Student: The target is the SCP2 domain of the ubiquinone biosynthesis accessory factor UbiT from Escherichia coli O6:H1: LDDGELEFLEGRWLSIHVRDIDLQWFTSVVNGKLVVSQNAQADVSFSADASDLLMIAARKQDPDTLFFQRRLVIEGDTELGLYVKNLMD

The starting nanobody is: EVQVVESGGGLVQPGGSLRLSCAASGFSPDSRIRDTGWYRQAPGNQHERVAIIRNDGNTKYPDSVKGRFTISRDNAKNTGYLQMNSLKSEDTAVYYCATLILRTKSSFDPYWGQGTQVTVSS

Predicted complex (target, then binder):
């Protein structure tokens, strides 16, 4: 288990919205453990199509490029958003 | 009004060098430049990222330019730079600067410059 890598989310909520299938969930960290919810107040929101998210996960596409092309949309807390954006790379 | 302006493009012979500049101005004092990226587009092609420098100073380059291009930033001047060395005909394109300028809570909407043409002699 990776200690401290999730501390940036402790008590904070990240929303992920998969636009093309209209799927949304929220993730946070409570006592060092990932928590997923169907409803929360997001501190930062990420939105993308499923195909783009799969390409990021497979390391077939650069998240920064998708972001600058507005295929990956980010809104909310700047420091949290920047950290998550850079972590996806 | 926020402005992002590229400069430094031109005609150069193969093996030559150019330095592109990306000057940002007109943003409010509670905003800061976070990320700066350089992209290029040749006719008929998609935009290709050639460099990015992130808020923490981390840089990334594709293999096609690695070792030849260097991105840097002067925060005091709100200006980013792309040093392009050992230029090849394949580097001919319009080069665009994209700058992420954010407040404490923001929509992450990058500002794009108008583009500057780089032509490596043909």
């Amino acid at each position: 288990l990776d200690d401290g890598e999730l501390e940036f989310l402790e008590g904070r909520w990240l929303s992920i919205h998969v636009r093309d299938i209209d799927l949304q969930w929220f993730t946070s960290v409570v006592n060092g453990k990932l928590v997923v919810s169907q409803n929360a107040q997001a501190d930062v929101s990420f939105s993308a199509d499923a195909s783009d998210l799969l390409m990021i996960a497979a390391r077939k596409q650069d998240p920064d490029t998708l972001f600058f092309q507005r295929r990956l949309v980010i809104e909310g807390d700047t420091e949290l958003g920047l950290y998550v954006k850079n972590l996806m790379d | 009004e926020v402005q992002v302006v590229e400069s430094g493009g031109g005609l150069v012979q193969p093996g030559g060098s150019l330095r592109l500049s990306c000057a940002a101005s007109g943003f409010s004092p509670d905003s800061r430049i976070r990320d700066t990226g350089w992209y290029r587009q040749a006719p008929g092609n998609q935009h290709e990222r050639v460099a990015i420098i992130r808020n923490d100073g981390n840089t990334k380059y594709p293999d096609s330019v690695k070792g030849r291009f260097t991105i840097s930033r002067d925060n005091a001047k709100n200006t980013g730079y792309l040093q392009m060395n050992s230029l090849k005909s394949e580097d001919t394109a319009v080069y665009y600067c994209a700058t992420l300028i954010l407040r404490t809570k923001s929509s992450f909407d990058p500002y794009w410059g108008q583009g500057t043409q780089v032509t490596v002699s043909s």

All structures and binding effects here are computed, not measured.

In the first step, numbering each chain sequentially, do histidine in place of the binder's Arg54, glutamate in place of Leu102 and glycine in place of Ser106 improve recognition of the target?

Tutor: No; predicted recognition is about the same, so the starting design remains our template. His54 trades salt bridges with target Asp64 and Asp89 for a hydrogen bond to Asp64. Glu102 and the Gly106 backbone gain hydrogen bonds to target Thr78, perhaps compensating.

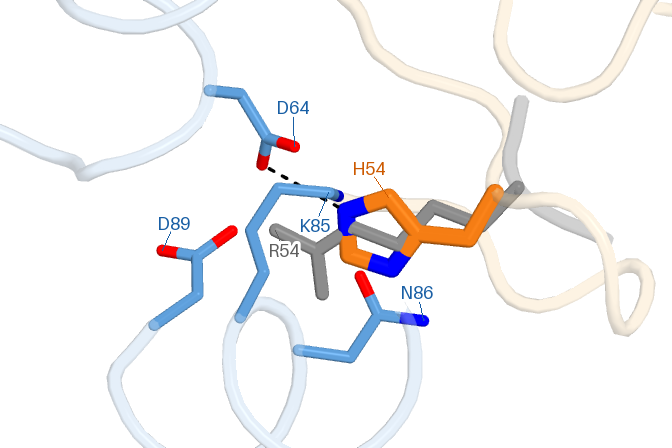
Histidine (orange) in place of Arg54 (gray), with target Asp64 and Asp89 (blue). The close-ups each come from a single predicted structure, whose polar contacts are dashed; some don't hold up in repeat predictions, and the text doesn't count them.

Student: Can you tell me whether tyrosine in place of Arg34, phenylalanine in place of Ala98 and asparagine in place of Ser106 improve affinity?

Tutor: No, predicted affinity is steady. The pose shifts, and Tyr34 packs against target Glu79 where arginine forms a salt bridge. Phe98, like the smaller alanine, touches target Phe68.

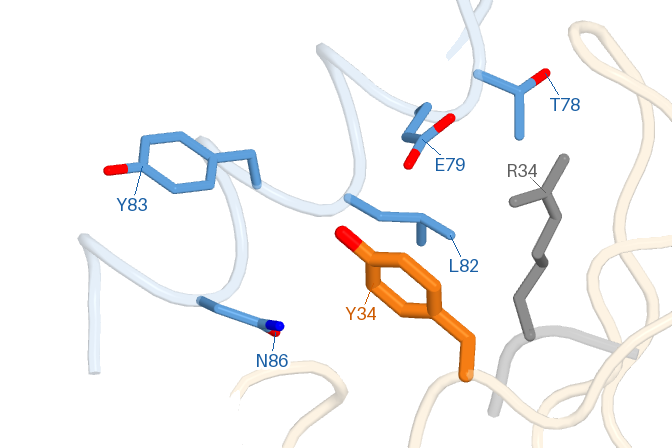
Tyrosine in place of Arg34, with target Glu79 and Leu82.

Student: Would you estimate that methionine in place of both Asp35 and Phe108 strengthens, weakens or preserves binding?

Tutor: Strengthens, by this estimate, and this becomes the template. Met35 gives up a salt bridge with target Lys85, but removes a negative charge beside target Asp64 and reaches Phe68, which plausibly helps. Met108 still lies against target Ile74, Thr78 and Leu82. Neither mutation can be credited alone.

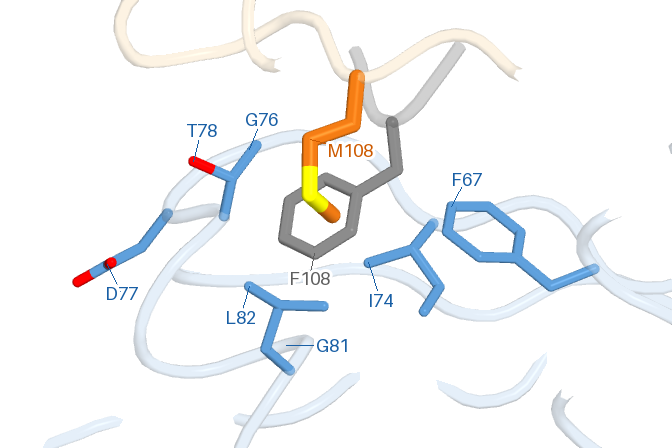
Methionine in place of Phe108, with target Ile74, Thr78 and Leu82.

Student: Does glycine in place of Leu100 improve recognition?

Tutor: No; modelled recognition is unaffected. Leucine only grazes target Phe68 and Leu82, so there may be little to lose.

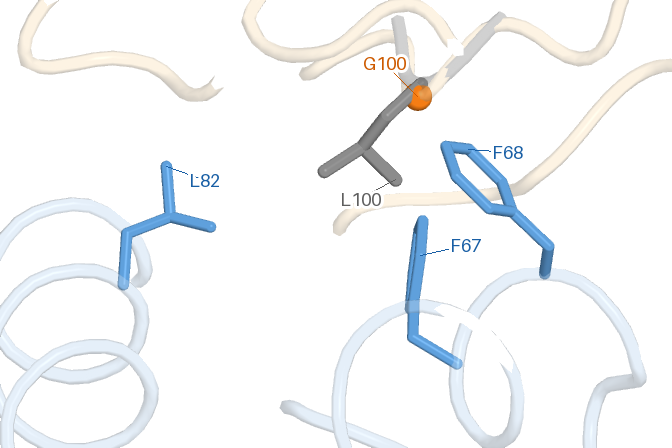
Glycine in place of Leu100, with target Phe67, Phe68 and Leu82.

Student: Does alanine in place of Leu100 improve affinity?

Tutor: No, computed affinity holds steady. Alanine's methyl group meets target Phe67 without evident benefit, and the template stands.

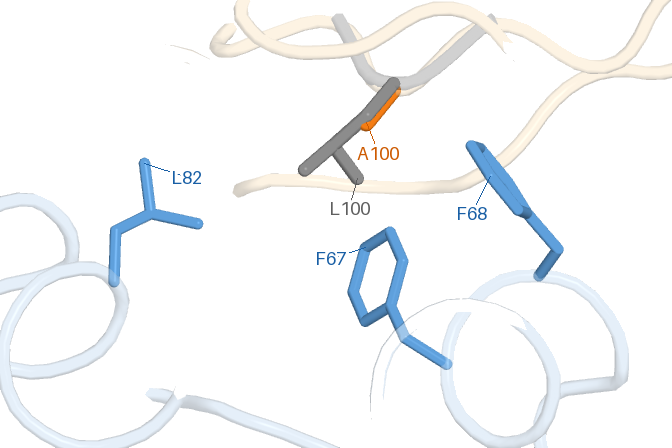
Alanine in place of Leu100, with target Phe67, Phe68 and Leu82.

Student: What is your estimate for asparagine in place of Leu100 with isoleucine in place of Pro110?

Tutor: Binding weakens greatly, by this estimate. In the template, Pro110 rests against target Phe68 and Arg70. The variant cannot be placed reliably on the target, so contacts cannot explain the loss.

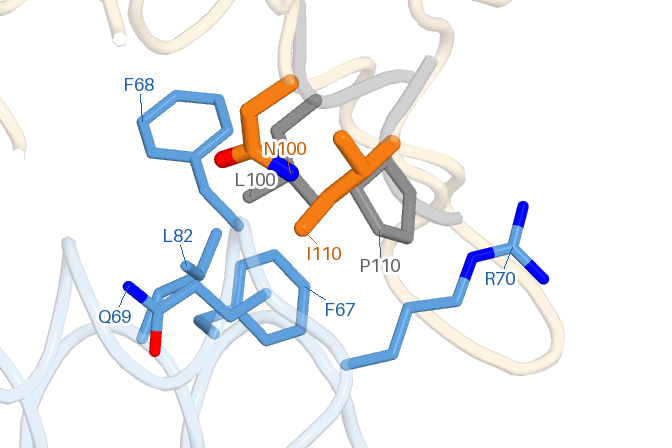
Isoleucine in place of Pro110 and asparagine in place of Leu100, with target Phe67, Phe68 and Arg70.

Student: Do tyrosine in place of Ser106 and glutamine in place of Asp109 improve recognition?

Tutor: No; predicted recognition hardly moves. Tyr106 adds contact with target Asp77, while Gln109 reduces a salt bridge with target Arg70 to a hydrogen bond. These may cancel.

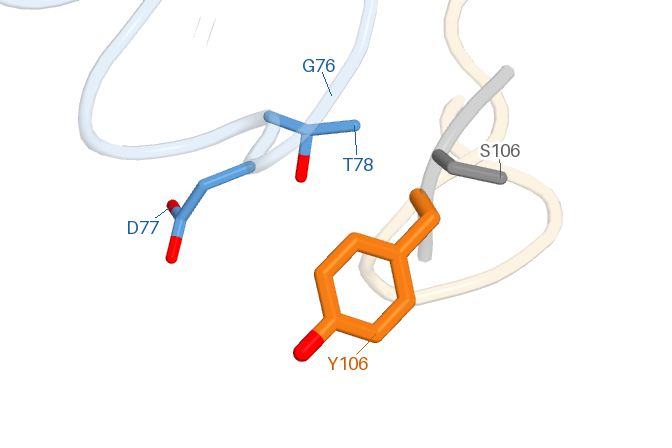
Tyrosine in place of Ser106, with target Gly76 and Asp77.

Student: Can you say whether threonine in place of Ser106 improves affinity?

Tutor: Yes, predicted affinity improves slightly, and the template takes it. Thr106 keeps touching target Gly76 and adds a backbone hydrogen bond to it. Its branched side chain may steady the CDR3 loop.

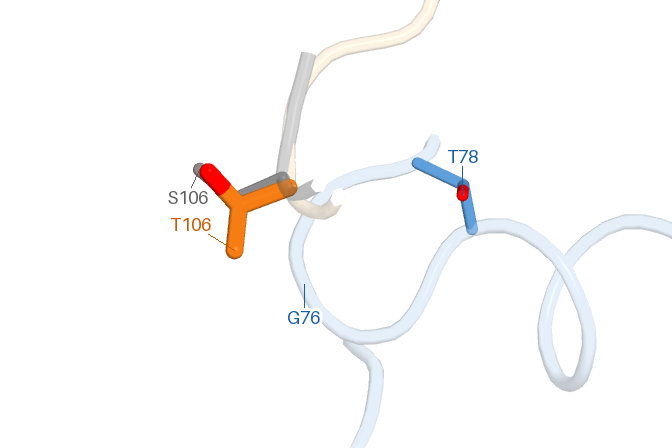
Threonine in place of Ser106, with target Gly76 and Thr78.

Student: Do tyrosine in place of Met35 and asparagine in place of Thr106 strengthen, weaken or preserve binding?

Tutor: They weaken it greatly, by this estimate. Asn106 keeps the backbone bond to target Gly76 but loses the packing. Tyr35 hydrogen-bonds to target Asp64 but leaves Phe67 and Lys85, and the pose shifts. Either mutation could be responsible.

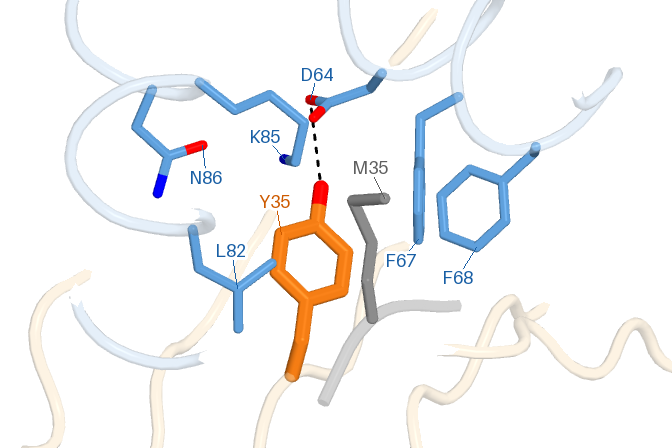
Tyrosine in place of Met35, with target Asp64, Phe67 and Phe68.

Student: Does asparagine in place of both Arg34 and Leu100, with isoleucine in place of Leu102, improve recognition?

Tutor: Yes, modelled recognition improves, and all three enter the template. Their own contacts don't explain it: Asn34 loses the salt bridge with target Glu79, while Asn100 and Ile102 simply keep touching target Phe67 and Thr78, respectively. Elsewhere, binder Asp109 regains a salt bridge with target Arg70, lost when Thr106 arrives.

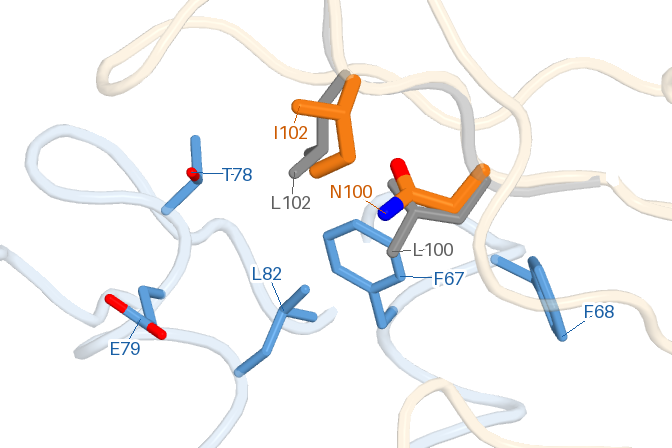
Asparagine in place of Leu100 and isoleucine in place of Leu102, with target Phe67 and Thr78.

Student: Does leucine in place of Asn34, with tyrosine in place of both Thr106 and Met108, improve affinity?

Tutor: No, predicted affinity drops sharply. Leu34 meets target Leu82 and Tyr106 reaches target Asp77, but Tyr108 loses target Thr78 and Leu82 while hydrogen-bonding to the Ile74 backbone. That lost packing may matter, though this step doesn't isolate it.

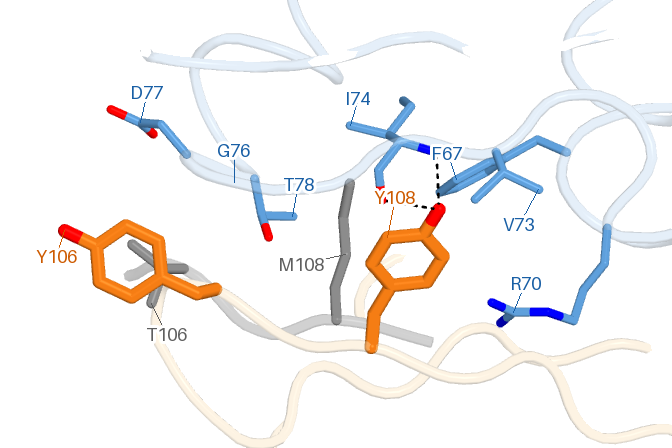
Tyrosine in place of both Met108 and Thr106, with target Ile74, Asp77 and Thr78.

Student: What is your estimate for isoleucine in place of Met35?

Tutor: Binding is expected to weaken. Ile35 keeps target Phe68 and gains Leu82, but loses Asp64, Phe67 and Lys85. The shorter, branched chain seems to lack methionine's reach.

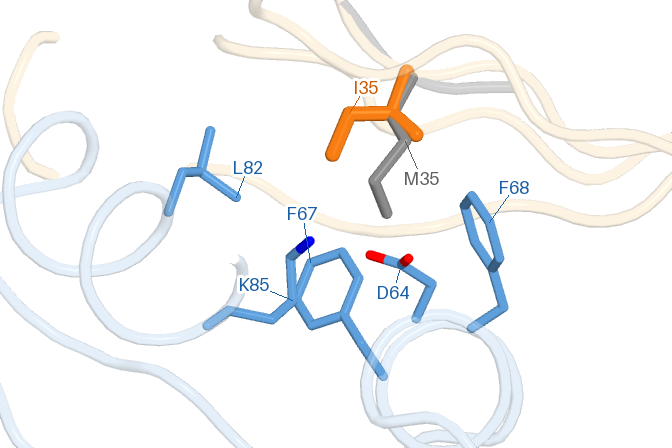
Isoleucine in place of Met35, with target Phe67, Phe68 and Leu82.

Student: Does isoleucine in place of Pro110 improve recognition?

Tutor: Yes, computed recognition improves slightly, and it joins the template. Ile110 retains proline's contacts with target Phe67, Phe68 and Arg70, perhaps fitting the aromatic rings a little better. Asn100 and Ile110 together fare badly in the sixth step, so their effect apparently depends on the surrounding sequence.

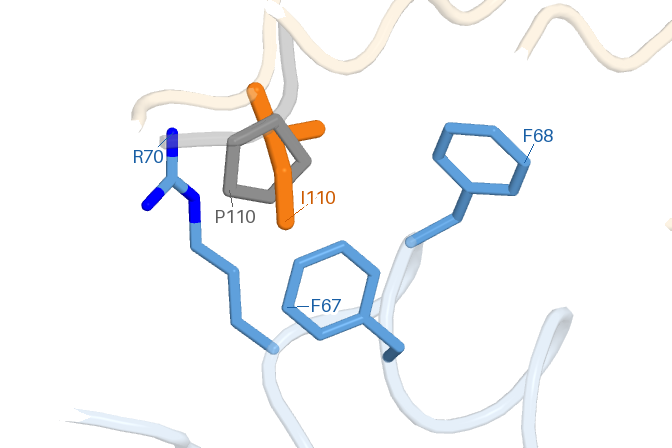
Isoleucine in place of Pro110, with target Phe67, Phe68 and Arg70.

Student: Do isoleucine in place of Thr36 and serine in place of Thr104 improve affinity?

Tutor: No, predicted affinity is steady, and neither is kept. Either residue at 36 only brushes target Phe68, and position 104 bonds to target Thr78 through backbone, which serine preserves.

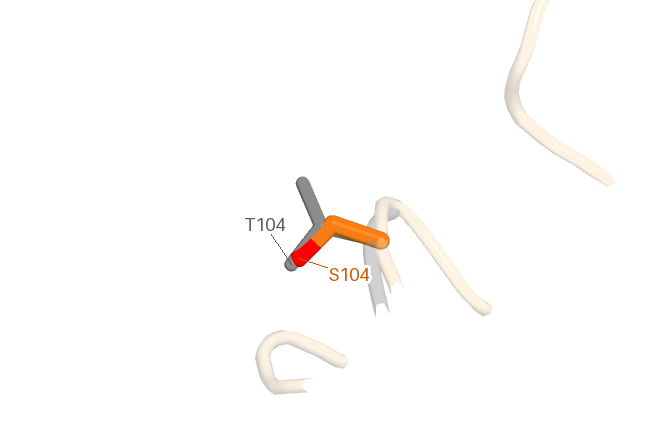
Serine in place of Thr104, with no target residue near enough to draw.

Student: Does tyrosine in place of Met35, by itself, strengthen, weaken or preserve binding?

Tutor: Weakens it greatly, by this estimate. Tyr35 gains hydrogen bonds to target Lys85 and Asn86 but loses Phe67. A rigid ring probably fits here less well than a flexible chain.

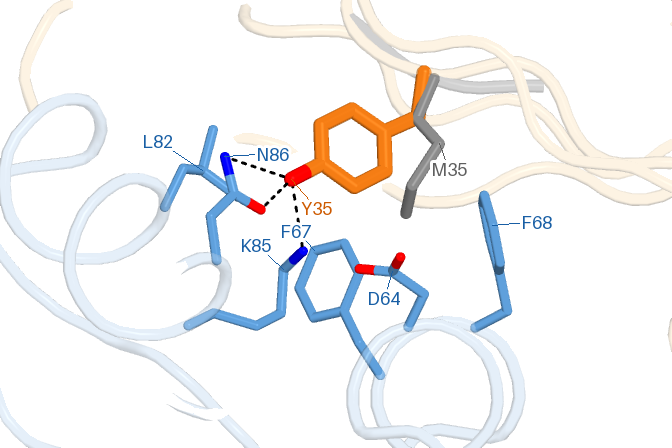
Tyrosine in place of Met35, with target Phe67, Lys85 and Asn86.

Student: Does asparagine in place of Met35 improve recognition?

Tutor: No, predicted recognition worsens. Short, polar Asn35 touches only target Phe68, losing Asp64 and Phe67. This suggests that methionine offers useful packing beyond simply being uncharged.

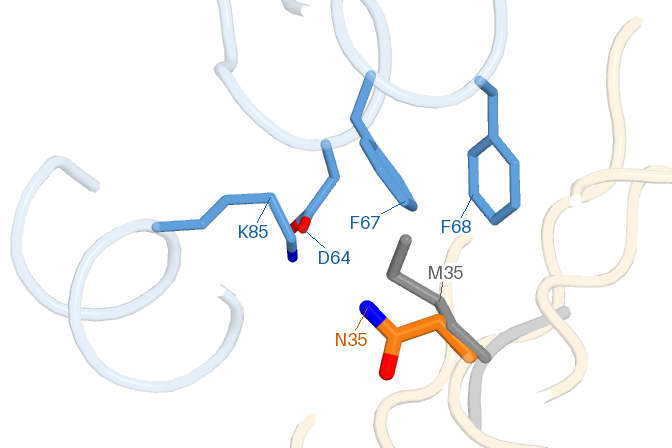
Asparagine in place of Met35, with target Asp64, Phe67 and Phe68.

Student: Can you tell me whether valine in place of Met108 improves affinity?

Tutor: No, modelled affinity drops. Val108 keeps target Phe67 and Thr78 but loses Ile74 and Leu82. It is hydrophobic, but probably too short.

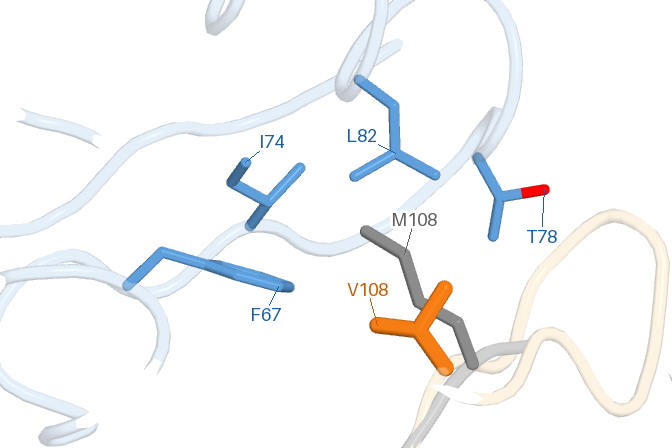
Valine in place of Met108, with target Phe67, Ile74, Thr78 and Leu82.

Student: Which design comes out best overall?

Tutor: The template carrying Asn34, Met35, Asn100, Ile102, Thr106, Met108 and Ile110. Its interface is confidently modelled, and it is predicted to bind far better than the start.

Its sequence is: EVQVVESGGGLVQPGGSLRLSCAASGFSPDSRINMTGWYRQAPGNQHERVAIIRNDGNTKYPDSVKGRFTISRDNAKNTGYLQMNSLKSEDTAVYYCATNIIRTKTSMDIYWGQGTQVTVSS

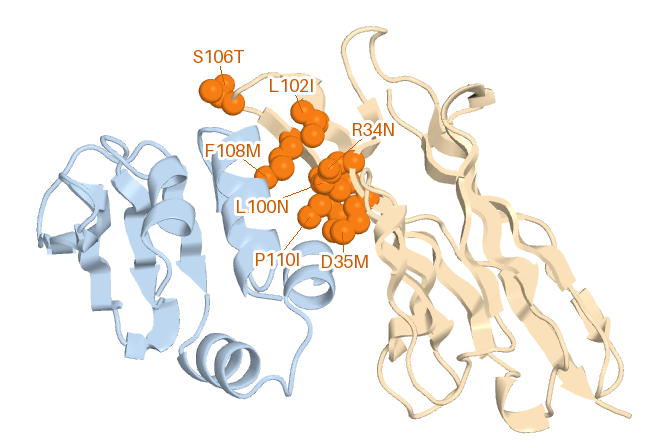
The final complex, with the target pale blue, the binder pale orange and the mutated side chains as orange spheres.

Student: What does this target want from a binder?

Tutor: The predictions favor long, flexible, nonpolar side chains at binder positions 35 and 108. Met35 spans target Asp64, Phe67 and Phe68, while Met108 spans target Phe67, Ile74, Thr78 and Leu82. The binder's Tyr39, Ile110 and Trp112 add further cover for target Phe68.

Around that patch, the favored design keeps positive charges, Arg49, Arg54 and Lys60, facing the target's Asp62, Asp64 and Asp89. Its backbone at 104 and 105 bonds to target Thr78, and threonine is slightly preferred at 106. Position 100 tolerates small residues.

The predictions argue against tyrosine, isoleucine or asparagine at 35, valine at 108 and, less certainly, tyrosine at 108. At these two positions, new hydrogen bonds appear to be a poor exchange for methionine's packing.